The target is the phage gp6-like head-tail connector protein from Bacillota.

Target sequence: MPGMTLLDKVKLHLRIDGSGDDVLLASLVSAAKQYLLNAGVREPNVEEEGNGKLSLYELAVSLYVGMIYDGDEKSKLDRAMTAIILQLKDYSGGDESA

Starting antibody Fv, numbered sequentially along each chain: VH: QVQLVQSGAEVKKPGSSVKVSCKASGYDFGWDHTHWVRQAPGQGLEWMGWIHLFVGFTQYNEKFKGRVTITADKSTSTAYMELSSLRSEDTAVYYCARRNSSQLYWGQGTTVTVSS VL: DIQMTQSPSSLSASVGDRVTITCKASQNFSPEFAWYQQKPGKAPKSLISSDSSLQSGVPSRFSGSGSGTDFTLTISSLQPEDFATYFCQQRWGSRYTFGQGTKVEIK

This is the structural model for those sequences.
């Protein structure tokens, strides 16, 4: 779906209809990006769009947002995110910038 | 071994506010939602809202729009619910409850009585 | 507007009876629902989680089912300790709604 915002992609992934929670969800997306950055994962740039890193990053954002939005426990979040963060670092060939 | 310990009963006049506390025991970590649910005498349960204690995001029942504020203190693992412009119909037991992915754990309840 | 309607509002039954309580949601919500038991003067207790599984310590005579807007709690053989009020609950997005409750009295 060309032209979708990250918020729109997160909503699609979480199967969220309507716009009633958009302010909350936008804030959660911002929090997810900061969480990933603190873990050493930067938002992919334009050169990385075509190699699958962007799709995996968007999945990571969606999982973080969904776990908080749905009220899931931290241990479930930590297990899911550990595997995805390792894969995201592998796409970057061991990017240590964060 | 999670326990939610709430503040004591309150008697309030109409038009005033009440602030109820809910301290999580057995954890000093507030990743899960803390919900507030009330029950008027002889009535059912009414969801008021939640806060994610660690990140501070909230969601409210639209019925209470403008009258309820849910806050948190991460350092004490304590959530607060403040209800303003109290009316006699706000007389209820107020529960906090912690949600994880599969279960709610409930506080003991706090009786709030609104009378002149 | 999120509404849950329970039926019946109250019932009387004998020990050993099969008891069925239904909840109807006002809209087609996600399949996440839960059931709670509350005894007088006590906080509610979780019986059935959102994935239809029994909570720890809940007897197997309790079961939950449902799809779409219709959800059912069944007690296959009512026991004296099951005298209580039962609530359904559904999550829609980040919001929650309880049914009004069903009081179960033992004849």
């Amino acid at each position: 779906m060309p032209g979708m915002t990250l918020l729109d992609k997160v909503k699609l992934h979480l199967r969220i209809d309507g716009s009633g929670d958009d302010v909350l969800l936008a804030s959660l997306v911002s929090a997810a990006k900061q969480y990933l950055l603190n873990a050493g994962v930067r938002e992919p740039n334009v050169e990385e769009e075509g190699n699958g890193k962007l799709s995996l990053y968007e999945l990571a954002v969606s999982l973080y947002v969904g776990m908080i939005y749905d009220g899931d426990e931290k241990s479930k979040l930590d297990r899911a995110m550990t595997a995805i963060i390792l894969q995201l670092k592998d796409y970057s060939g061991g990017d240590e910038s964060a | 071994q999670v326990q939610l310990v709430q503040s004591g009963a309150e008697v309030k006049k109409p038009g005033s506010s009440v602030k109820v506390s809910c301290k999580a025991s057995g954890y000093d970590f507030g990743w899960d939602h803390t919900h507030w649910v009330r029950q008027a005498p002889g009535q059912g349960l009414e969801w008021m809202g939640w806060i994610h204690l660690f990140v501070g995001f909230t969601q409210y029942n639209e019925k209470f729009k403008g009258r309820v504020t849910i806050t948190a203190d991460k350092s004490t693992s304590t959530a607060y619910m403040e209800l303003s412009s109290l009316r006699s119909e706000d007389t209820a037991v107020y529960y906090c409850a912690r949600r994880n992915s599969s279960q709610l754990y409930w506080g003991q309840g706090t009786t709030v009585t609104v009378s002149s | 507007d999120i509404q849950m309607t329970q039926s019946p509002s109250s019932l009387s039954a004998s020990v050993g009876d099969r008891v069925t309580i239904t909840c109807k949601a006002s809209q087609n919500f996600s399949p996440e629902f839960a059931w709670y038991q509350q005894k007088p003067g006590k906080a509610p207790k979780s019986l059935i989680s959102s994935d239809s599984s029994l909570q720890s310590g809940v007897p197997s005579r309790f079961s939950g089912s449902g799809s779409g807007t219709d959800f059912t709690l069944t007690i296959s053989s009512l026991q004296p300790e099951d005298f209580a009020t039962y609530f359904c609950q559904q999550r829609w997005g980040s919001r929650y709604t309880f049914g009004q409750g069903t009081k179960v009295e033992i004849k």

All structures and binding outcomes here are computed, not measured.

## Trial 1

Heavy-chain Val55 rests against target Ile68, while light-chain Pro31 has no lasting contact. Does heavy-chain p.Val55Pro with light-chain p.Pro31Ser improve predicted recognition?

Yes, and this becomes the current lead. Neither new residue holds the target, but heavy-chain Arg99 gains a hydrogen bond to the target's Asp70 backbone. Proline may help indirectly by stiffening its loop.

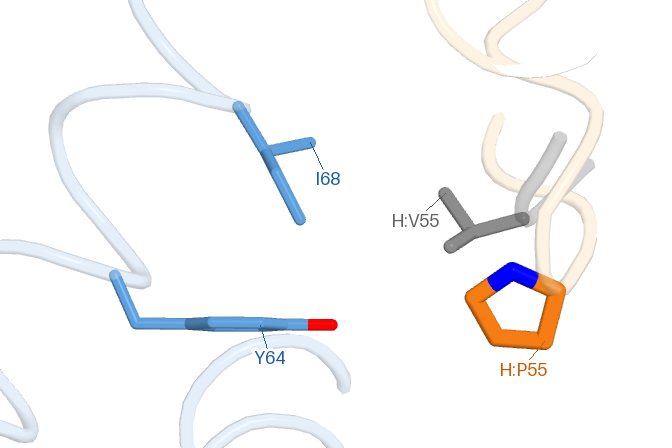
Heavy-chain p.Val55Pro near target Tyr64 and Ile68, with the old side chain gray, the new one orange and target residues blue. Each close-up shows one of several predicted models, with close polar atoms joined by dashes; the description keeps to bonds found in a majority of the models.

## Trial 2

Heavy-chain His52 lies against target Ile68, and heavy-chain Thr58 grazes target Leu24; the other mutated sites make no contact. With heavy-chain p.His52Asn/p.Thr58Pro/p.Gln103Gly and light-chain p.Asp51Ala, is the binder predicted to be less sticky?

Yes, far less, so the current lead stays. Heavy-chain Asn52 only brushes Ile68, and heavy-chain Phe57 loses target Leu28 and Ala31. The neighbouring proline may distort the backbone, though no mutation is tested alone.

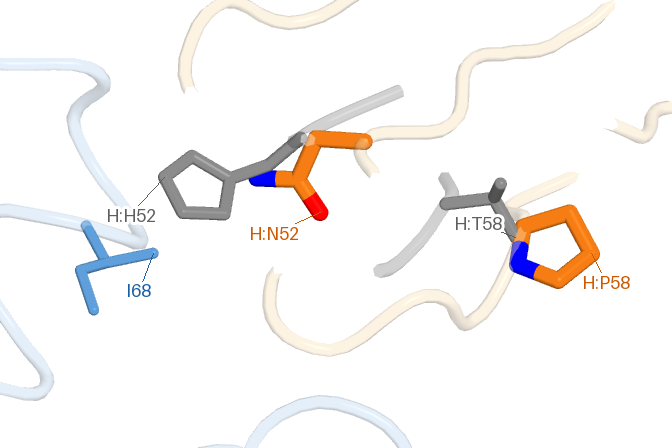
Heavy-chain p.His52Asn/p.Thr58Pro near target Ile68.

## Trial 3

Heavy-chain Trp31 meets target Ile68, Asp72, Lys74 and Leu77, and heavy-chain Phe57 covers target Leu24, Ser27, Leu28 and Ala31. Light-chain Arg91 forms a salt bridge with target Asp70, and light-chain Ser94 touches target Tyr69. Would heavy-chain p.Trp31Tyr/p.Phe57Glu with light-chain p.Arg91His/p.Ser94Lys change predicted binding?

Yes, it is much weaker, with no reliable placement, and the variant is dropped. Putting a charge on a greasy patch while removing a salt bridge is plausibly costly.

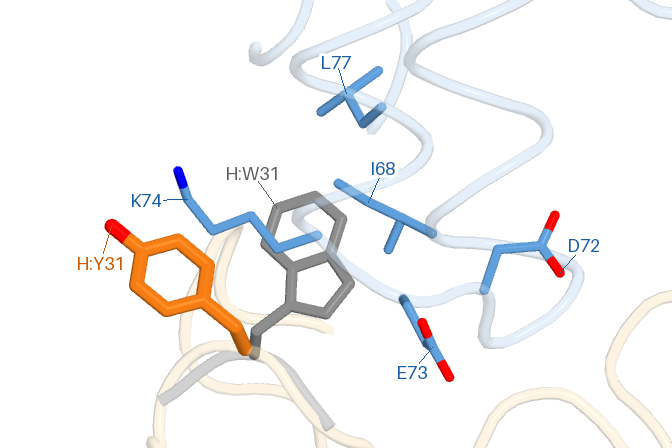
Heavy-chain p.Trp31Tyr laid onto the earlier pose, with target Ile68, Asp72, Lys74 and Leu77.

## Trial 4

Heavy-chain Phe57 covers the target's Leu24 patch and heavy-chain Asn100 skims target Glu73; heavy-chain Phe54 and Leu104 have no steady partner. How does heavy-chain p.Phe54His/p.Phe57Ile/p.Asn100Asp/p.Leu104Gly alter predicted recognition?

It improves, and all four mutations join the current lead. Heavy-chain His54 contacts and hydrogen-bonds to target Tyr64, heavy-chain Ile57 keeps target Leu24, Ser27 and Leu28, and heavy-chain Pro55 reaches target Leu28 and Ala31. These contacts may outweigh placing heavy-chain Asp100 near the like-charged Glu73.

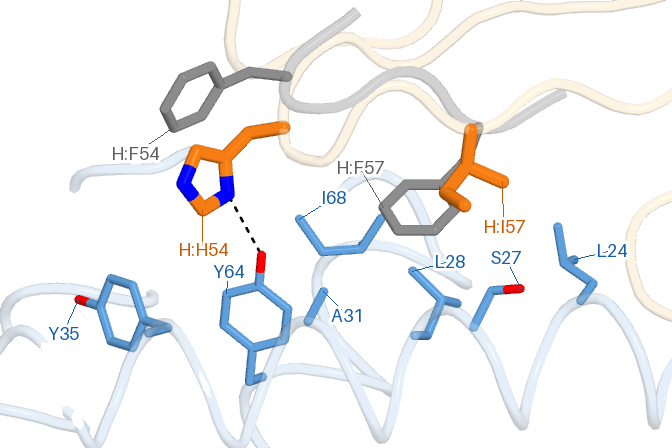
Heavy-chain p.Phe54His/p.Phe57Ile with target Leu24, Ser27, Leu28 and Tyr64.

## Trial 5

Heavy-chain Ile57 sits on target Leu24, Ser27 and Leu28, while heavy-chain Ser101 makes no stable contact. Would heavy-chain p.Ile57Gln/p.Ser101Thr be a stronger or weaker candidate?

Weaker, by prediction, so it is set aside. Heavy-chain Gln57 retains only Leu24, heavy-chain Thr101 skims target Gly71 to Glu73, and heavy-chain His54 loses its hydrogen bond. A polar amide probably suits the leucines less well than isoleucine does.

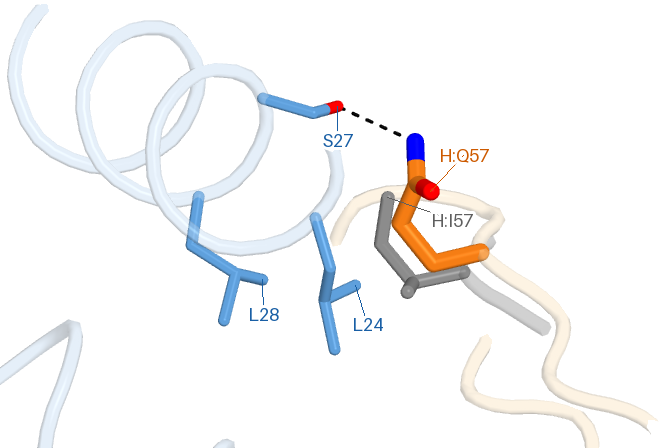
Heavy-chain p.Ile57Gln with target Leu24, Ser27 and Leu28.

## Trial 6

Heavy-chain Trp31 touches target Ile68, Lys74 and Leu77, and heavy-chain Pro55 touches target Leu28 and Ala31. Light-chain Gly93 grazes target Asp21 and Tyr69, while light-chain Ser94 hydrogen-bonds to the former and leans on the latter. Would heavy-chain p.Trp31Phe/p.Pro55Ser with light-chain p.Gly93Arg/p.Ser94Gly be a gain or a loss?

A large predicted loss, and the current lead stands. The binder shifts, with heavy-chain Phe31 meeting target Tyr35, Tyr64, Met67 and Lys74, and light-chain Arg93 meeting Tyr69. These contacts apparently cannot offset heavy-chain Ser55's looser fit and the bonds to Asp21 lost with light-chain Gly94.

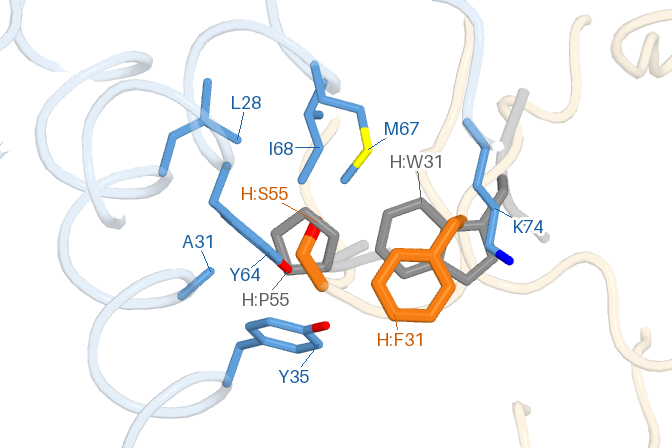
Heavy-chain p.Trp31Phe/p.Pro55Ser with target Ala31, Tyr35, Tyr64, Met67 and Lys74.

## Trial 7

Light-chain Arg91 and Arg95 form salt bridges with target Asp70 and Asp21, respectively. Light-chain Gly93 brushes target Asp21 and Tyr69, and heavy-chain Asp28 brushes target Lys74. Does heavy-chain p.Asp28Glu with light-chain p.Arg91Trp/p.Gly93Trp/p.Arg95Thr improve predicted recognition?

No, it worsens sharply, and nothing is kept. No dependable binding arrangement emerges. Two bulky rings may crowd a loop that also loses positive charge opposite an acidic surface.

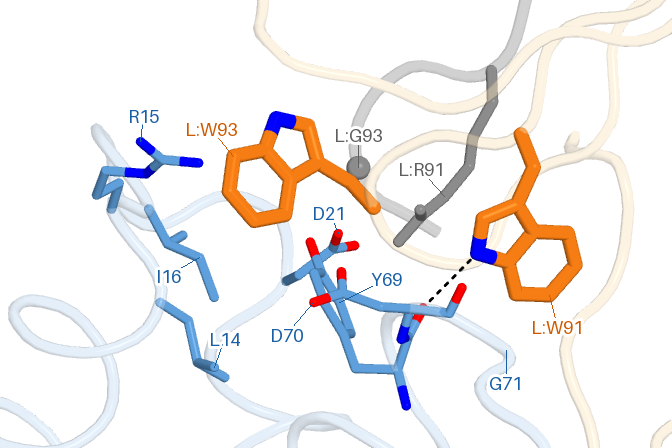
Light-chain p.Arg91Trp/p.Gly93Trp near target Asp21, Tyr69 and Asp70.

## Trial 8

Heavy-chain His54 hydrogen-bonds to target Tyr64. Light-chain Arg91, Gly93 and Ser94 together face target Asp21, Tyr69 and Asp70. With heavy-chain p.His54Trp and light-chain p.Arg91Lys/p.Gly93Thr/p.Ser94Thr, is the binder predicted to be less sticky?

Yes, much less, leaving the current lead in place. The variant cannot be positioned with confidence. Lysine preserves the charge, so the added bulk at the other sites is the likelier cause.

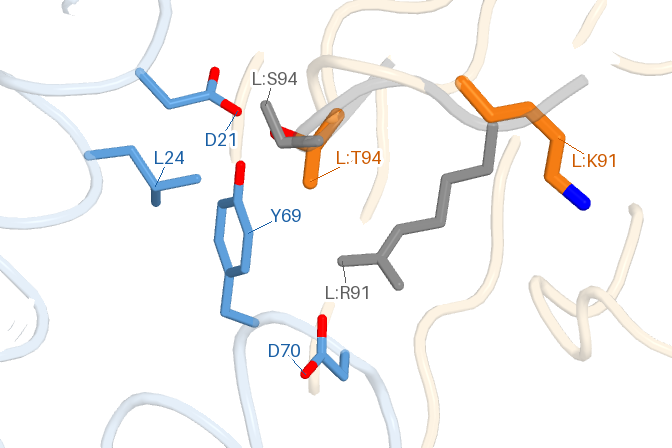
Light-chain p.Arg91Lys/p.Ser94Thr near target Asp21, Tyr69 and Asp70.

## Trial 9

Heavy-chain Asp100 lies near target Glu73. Light-chain Arg91 pairs with target Asp70 and hydrogen-bonds to the target's Tyr69 backbone. Would heavy-chain p.Asp100Thr with light-chain p.Arg91Met change predicted binding?

Yes, it is far weaker, and both are discarded. Heavy-chain Thr100 gains a hydrogen bond to Glu73, but light-chain Met91 merely rests against Asp70. Methionine offers length without charge or a side-chain hydrogen-bond donor, which probably explains the drop.

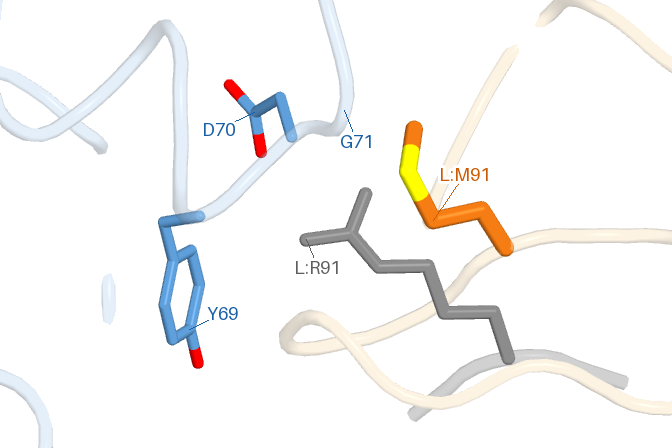
Light-chain p.Arg91Met with target Tyr69, Asp70 and Gly71.

## Trial 10

Heavy-chain Pro55 and Ile57 cover the target helix from Leu24 to Ala31, light-chain Arg91 holds target Tyr69 and Asp70, and heavy-chain Ser102 has no partner. How does heavy-chain p.Pro55Gly/p.Ile57Gln/p.Ser102Gly with light-chain p.Arg91Tyr alter predicted recognition?

It worsens greatly, so the current lead remains. No convincing complex forms, perhaps because nonpolar contact, loop rigidity and a positive charge are surrendered together.

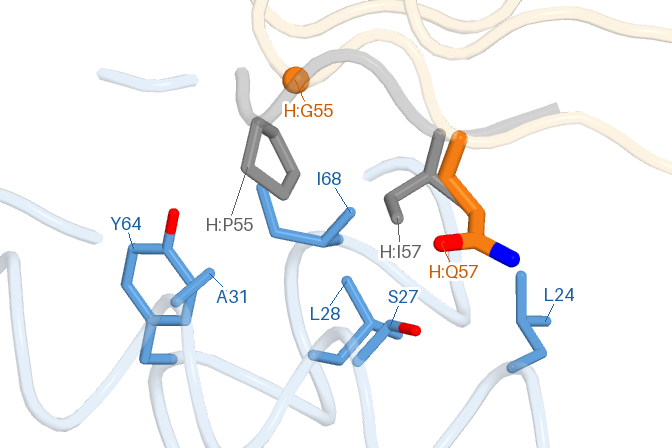
Heavy-chain p.Pro55Gly/p.Ile57Gln laid onto the earlier pose, with target Leu24, Ser27, Leu28 and Ala31.

## Trial 11

Heavy-chain His33 skims target Ile68, Tyr69 and Gly71, heavy-chain His52 lies against Ile68, and heavy-chain Leu53 has no partner. Light-chain Arg91 holds target Tyr69 and Asp70. Would heavy-chain p.His33Asn/p.His52Asn/p.Leu53Met with light-chain p.Arg91Lys be a stronger or weaker candidate?

Stronger, by prediction, and it becomes the current lead. Heavy-chain Asn33 hydrogen-bonds to the Ile68 backbone, while heavy-chain Asn52 and Trp50 contact that residue. Light-chain Lys91 keeps the Tyr69 backbone bond and touches Asp70, without the salt bridge. A closer fit around Ile68 may explain the gain. Asn52 and Lys91 also appear in trials 2 and 8, so those losses probably depend on the accompanying mutations.

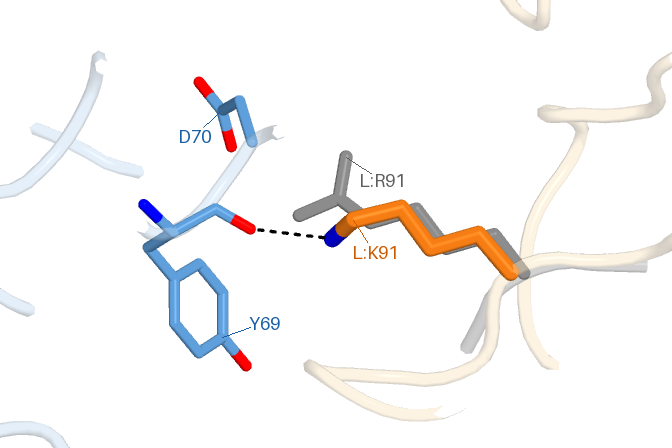
Light-chain p.Arg91Lys with target Tyr69 and Asp70.

## Trial 12

Neither heavy-chain Thr34 nor light-chain Phe33 steadily touches the target. Would heavy-chain p.Thr34Ile with light-chain p.Phe33Leu be a gain or a loss?

Neither, as modelled, and the current lead is retained. The replacements also make no contact, which probably explains the tolerance.

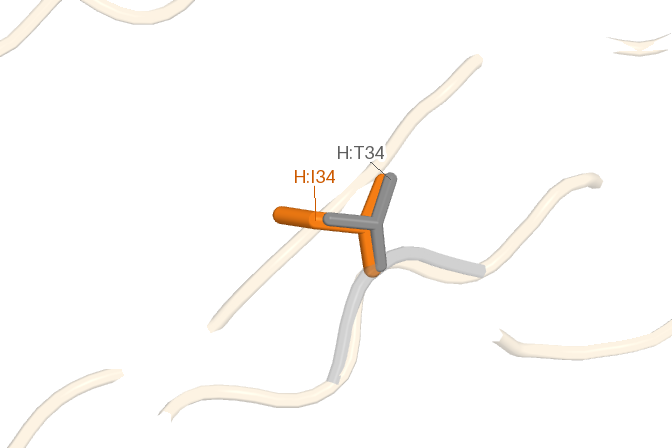
Heavy-chain p.Thr34Ile, with no target residue close enough to draw.

## Trial 13

Heavy-chain Asn33 and Asn52 engage target Ile68. Light-chain Asp51 grazes target Asp72, and light-chain Gly93 grazes target Asp21 and Tyr69. Does heavy-chain p.Asn33Leu/p.Asn52Val with light-chain p.Asp51Glu/p.Gly93Glu improve predicted recognition?

No, it falls steeply, with no trustworthy placement, and the variant is dropped. Leucine cannot reproduce asparagine's side-chain hydrogen bond, and glutamate in place of glycine may both crowd and repel Asp21.

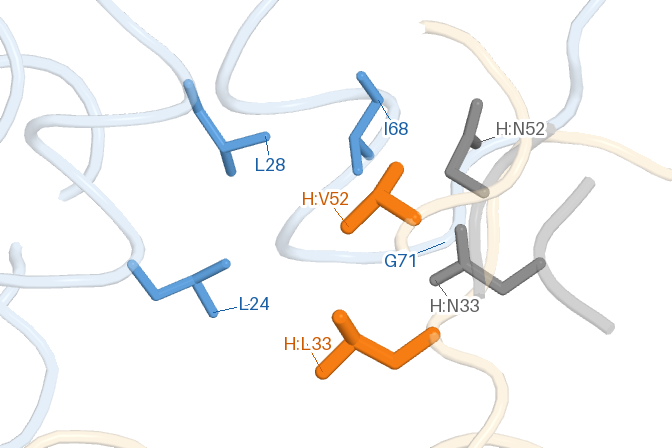
Heavy-chain p.Asn33Leu/p.Asn52Val near target Leu24, Leu28, Ile68 and Gly71.

## Trial 14

Light-chain Arg95 forms a salt bridge with target Asp21, while light-chain Ser53 makes no lasting contact. With light-chain p.Ser53Thr/p.Arg95Leu, is the binder predicted to be less sticky?

No, about equally sticky, so the current lead stays. Neither replacement holds the target, and heavy-chain Arg99 picks up target Asp72. The lost bridge seems to contribute little, perhaps because water competes for its charges.

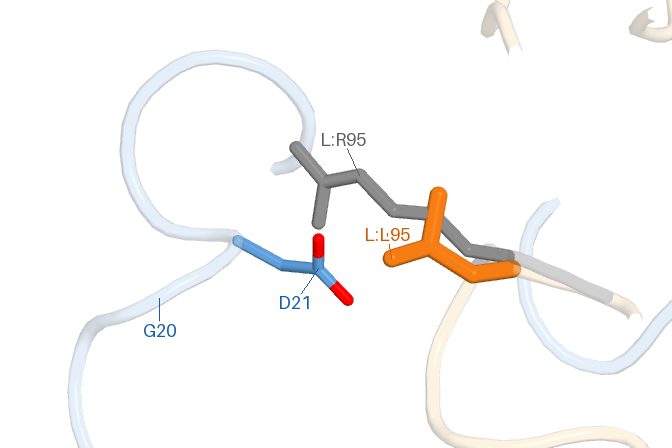
Light-chain p.Arg95Leu near target Gly20 and Asp21.

## Trial 15

Heavy-chain Gln103 has no steady partner, and light-chain Arg95 pairs with target Asp21. Would heavy-chain p.Gln103Pro with light-chain p.Arg95Leu change predicted binding?

No, hardly at all, and neither is adopted. Neither new residue engages the target, though heavy-chain Asp100 now touches target Gly71. The bridge again looks dispensable, suggesting that trial 7's loss comes mainly from its other mutations.

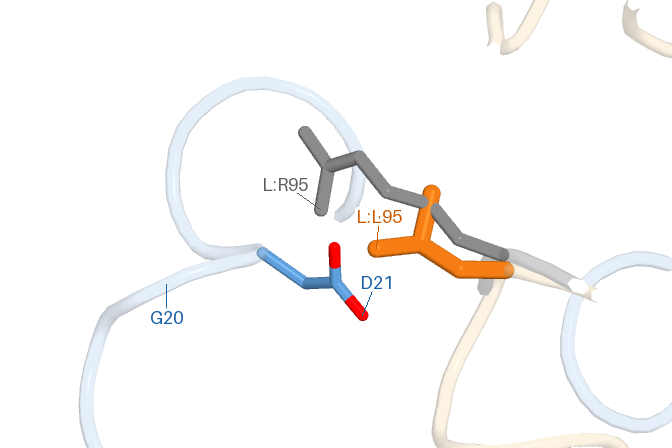
Light-chain p.Arg95Leu beside target Gly20 and Asp21.

## The overall best design

The best design comes from trial 11 and also carries the mutations of trials 1 and 4. Its interface is confidently modelled, and it is predicted to bind far better than the start.

Final sequence: VH: QVQLVQSGAEVKKPGSSVKVSCKASGYDFGWDNTHWVRQAPGQGLEWMGWINMHPGITQYNEKFKGRVTITADKSTSTAYMELSSLRSEDTAVYYCARRDSSQGYWGQGTTVTVSS VL: DIQMTQSPSSLSASVGDRVTITCKASQNFSSEFAWYQQKPGKAPKSLISSDSSLQSGVPSRFSGSGSGTDFTLTISSLQPEDFATYFCQQKWGSRYTFGQGTKVEIK

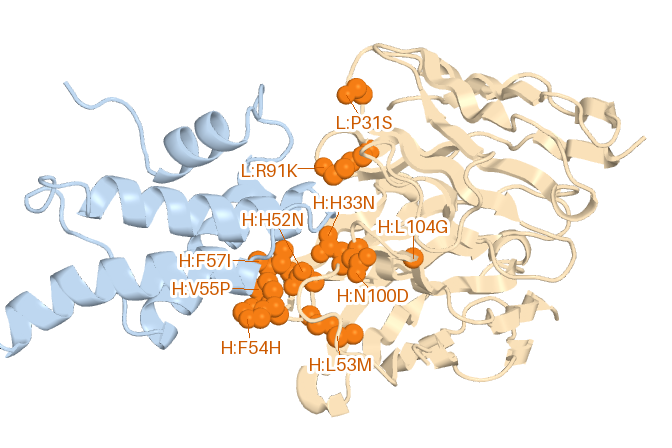
The final complex, with the target pale blue, the binder pale orange and side chains that differ from the start as orange spheres.

## What this target wants

The predictions favor nonpolar cover for the target's helices: heavy-chain Trp31 against Tyr35, Tyr64, Met67 and Leu77, heavy-chain Trp50 against Leu24 and Ile68, heavy-chain Pro55 against Ile68, and heavy-chain Ile57 against Ser27 and Leu28. Compact polar residues complete the fit, with heavy-chain His54 bonding to target Tyr64 and heavy-chain Asn33 and Asn52 engaging target Ile68.

Opposite target Asp21, Tyr69 and Asp70, they favor a long, positive hydrogen-bond donor at light-chain 91, glycine at light-chain 93 and serine at light-chain 94. Light-chain Arg95 appears replaceable.

They disfavor polar or acidic side chains at heavy-chain 57, smaller rings at heavy-chain 31, uncharged residues at light-chain 91 and added bulk at light-chain 93 or 94. Because every trial combines mutations, these preferences remain inferences.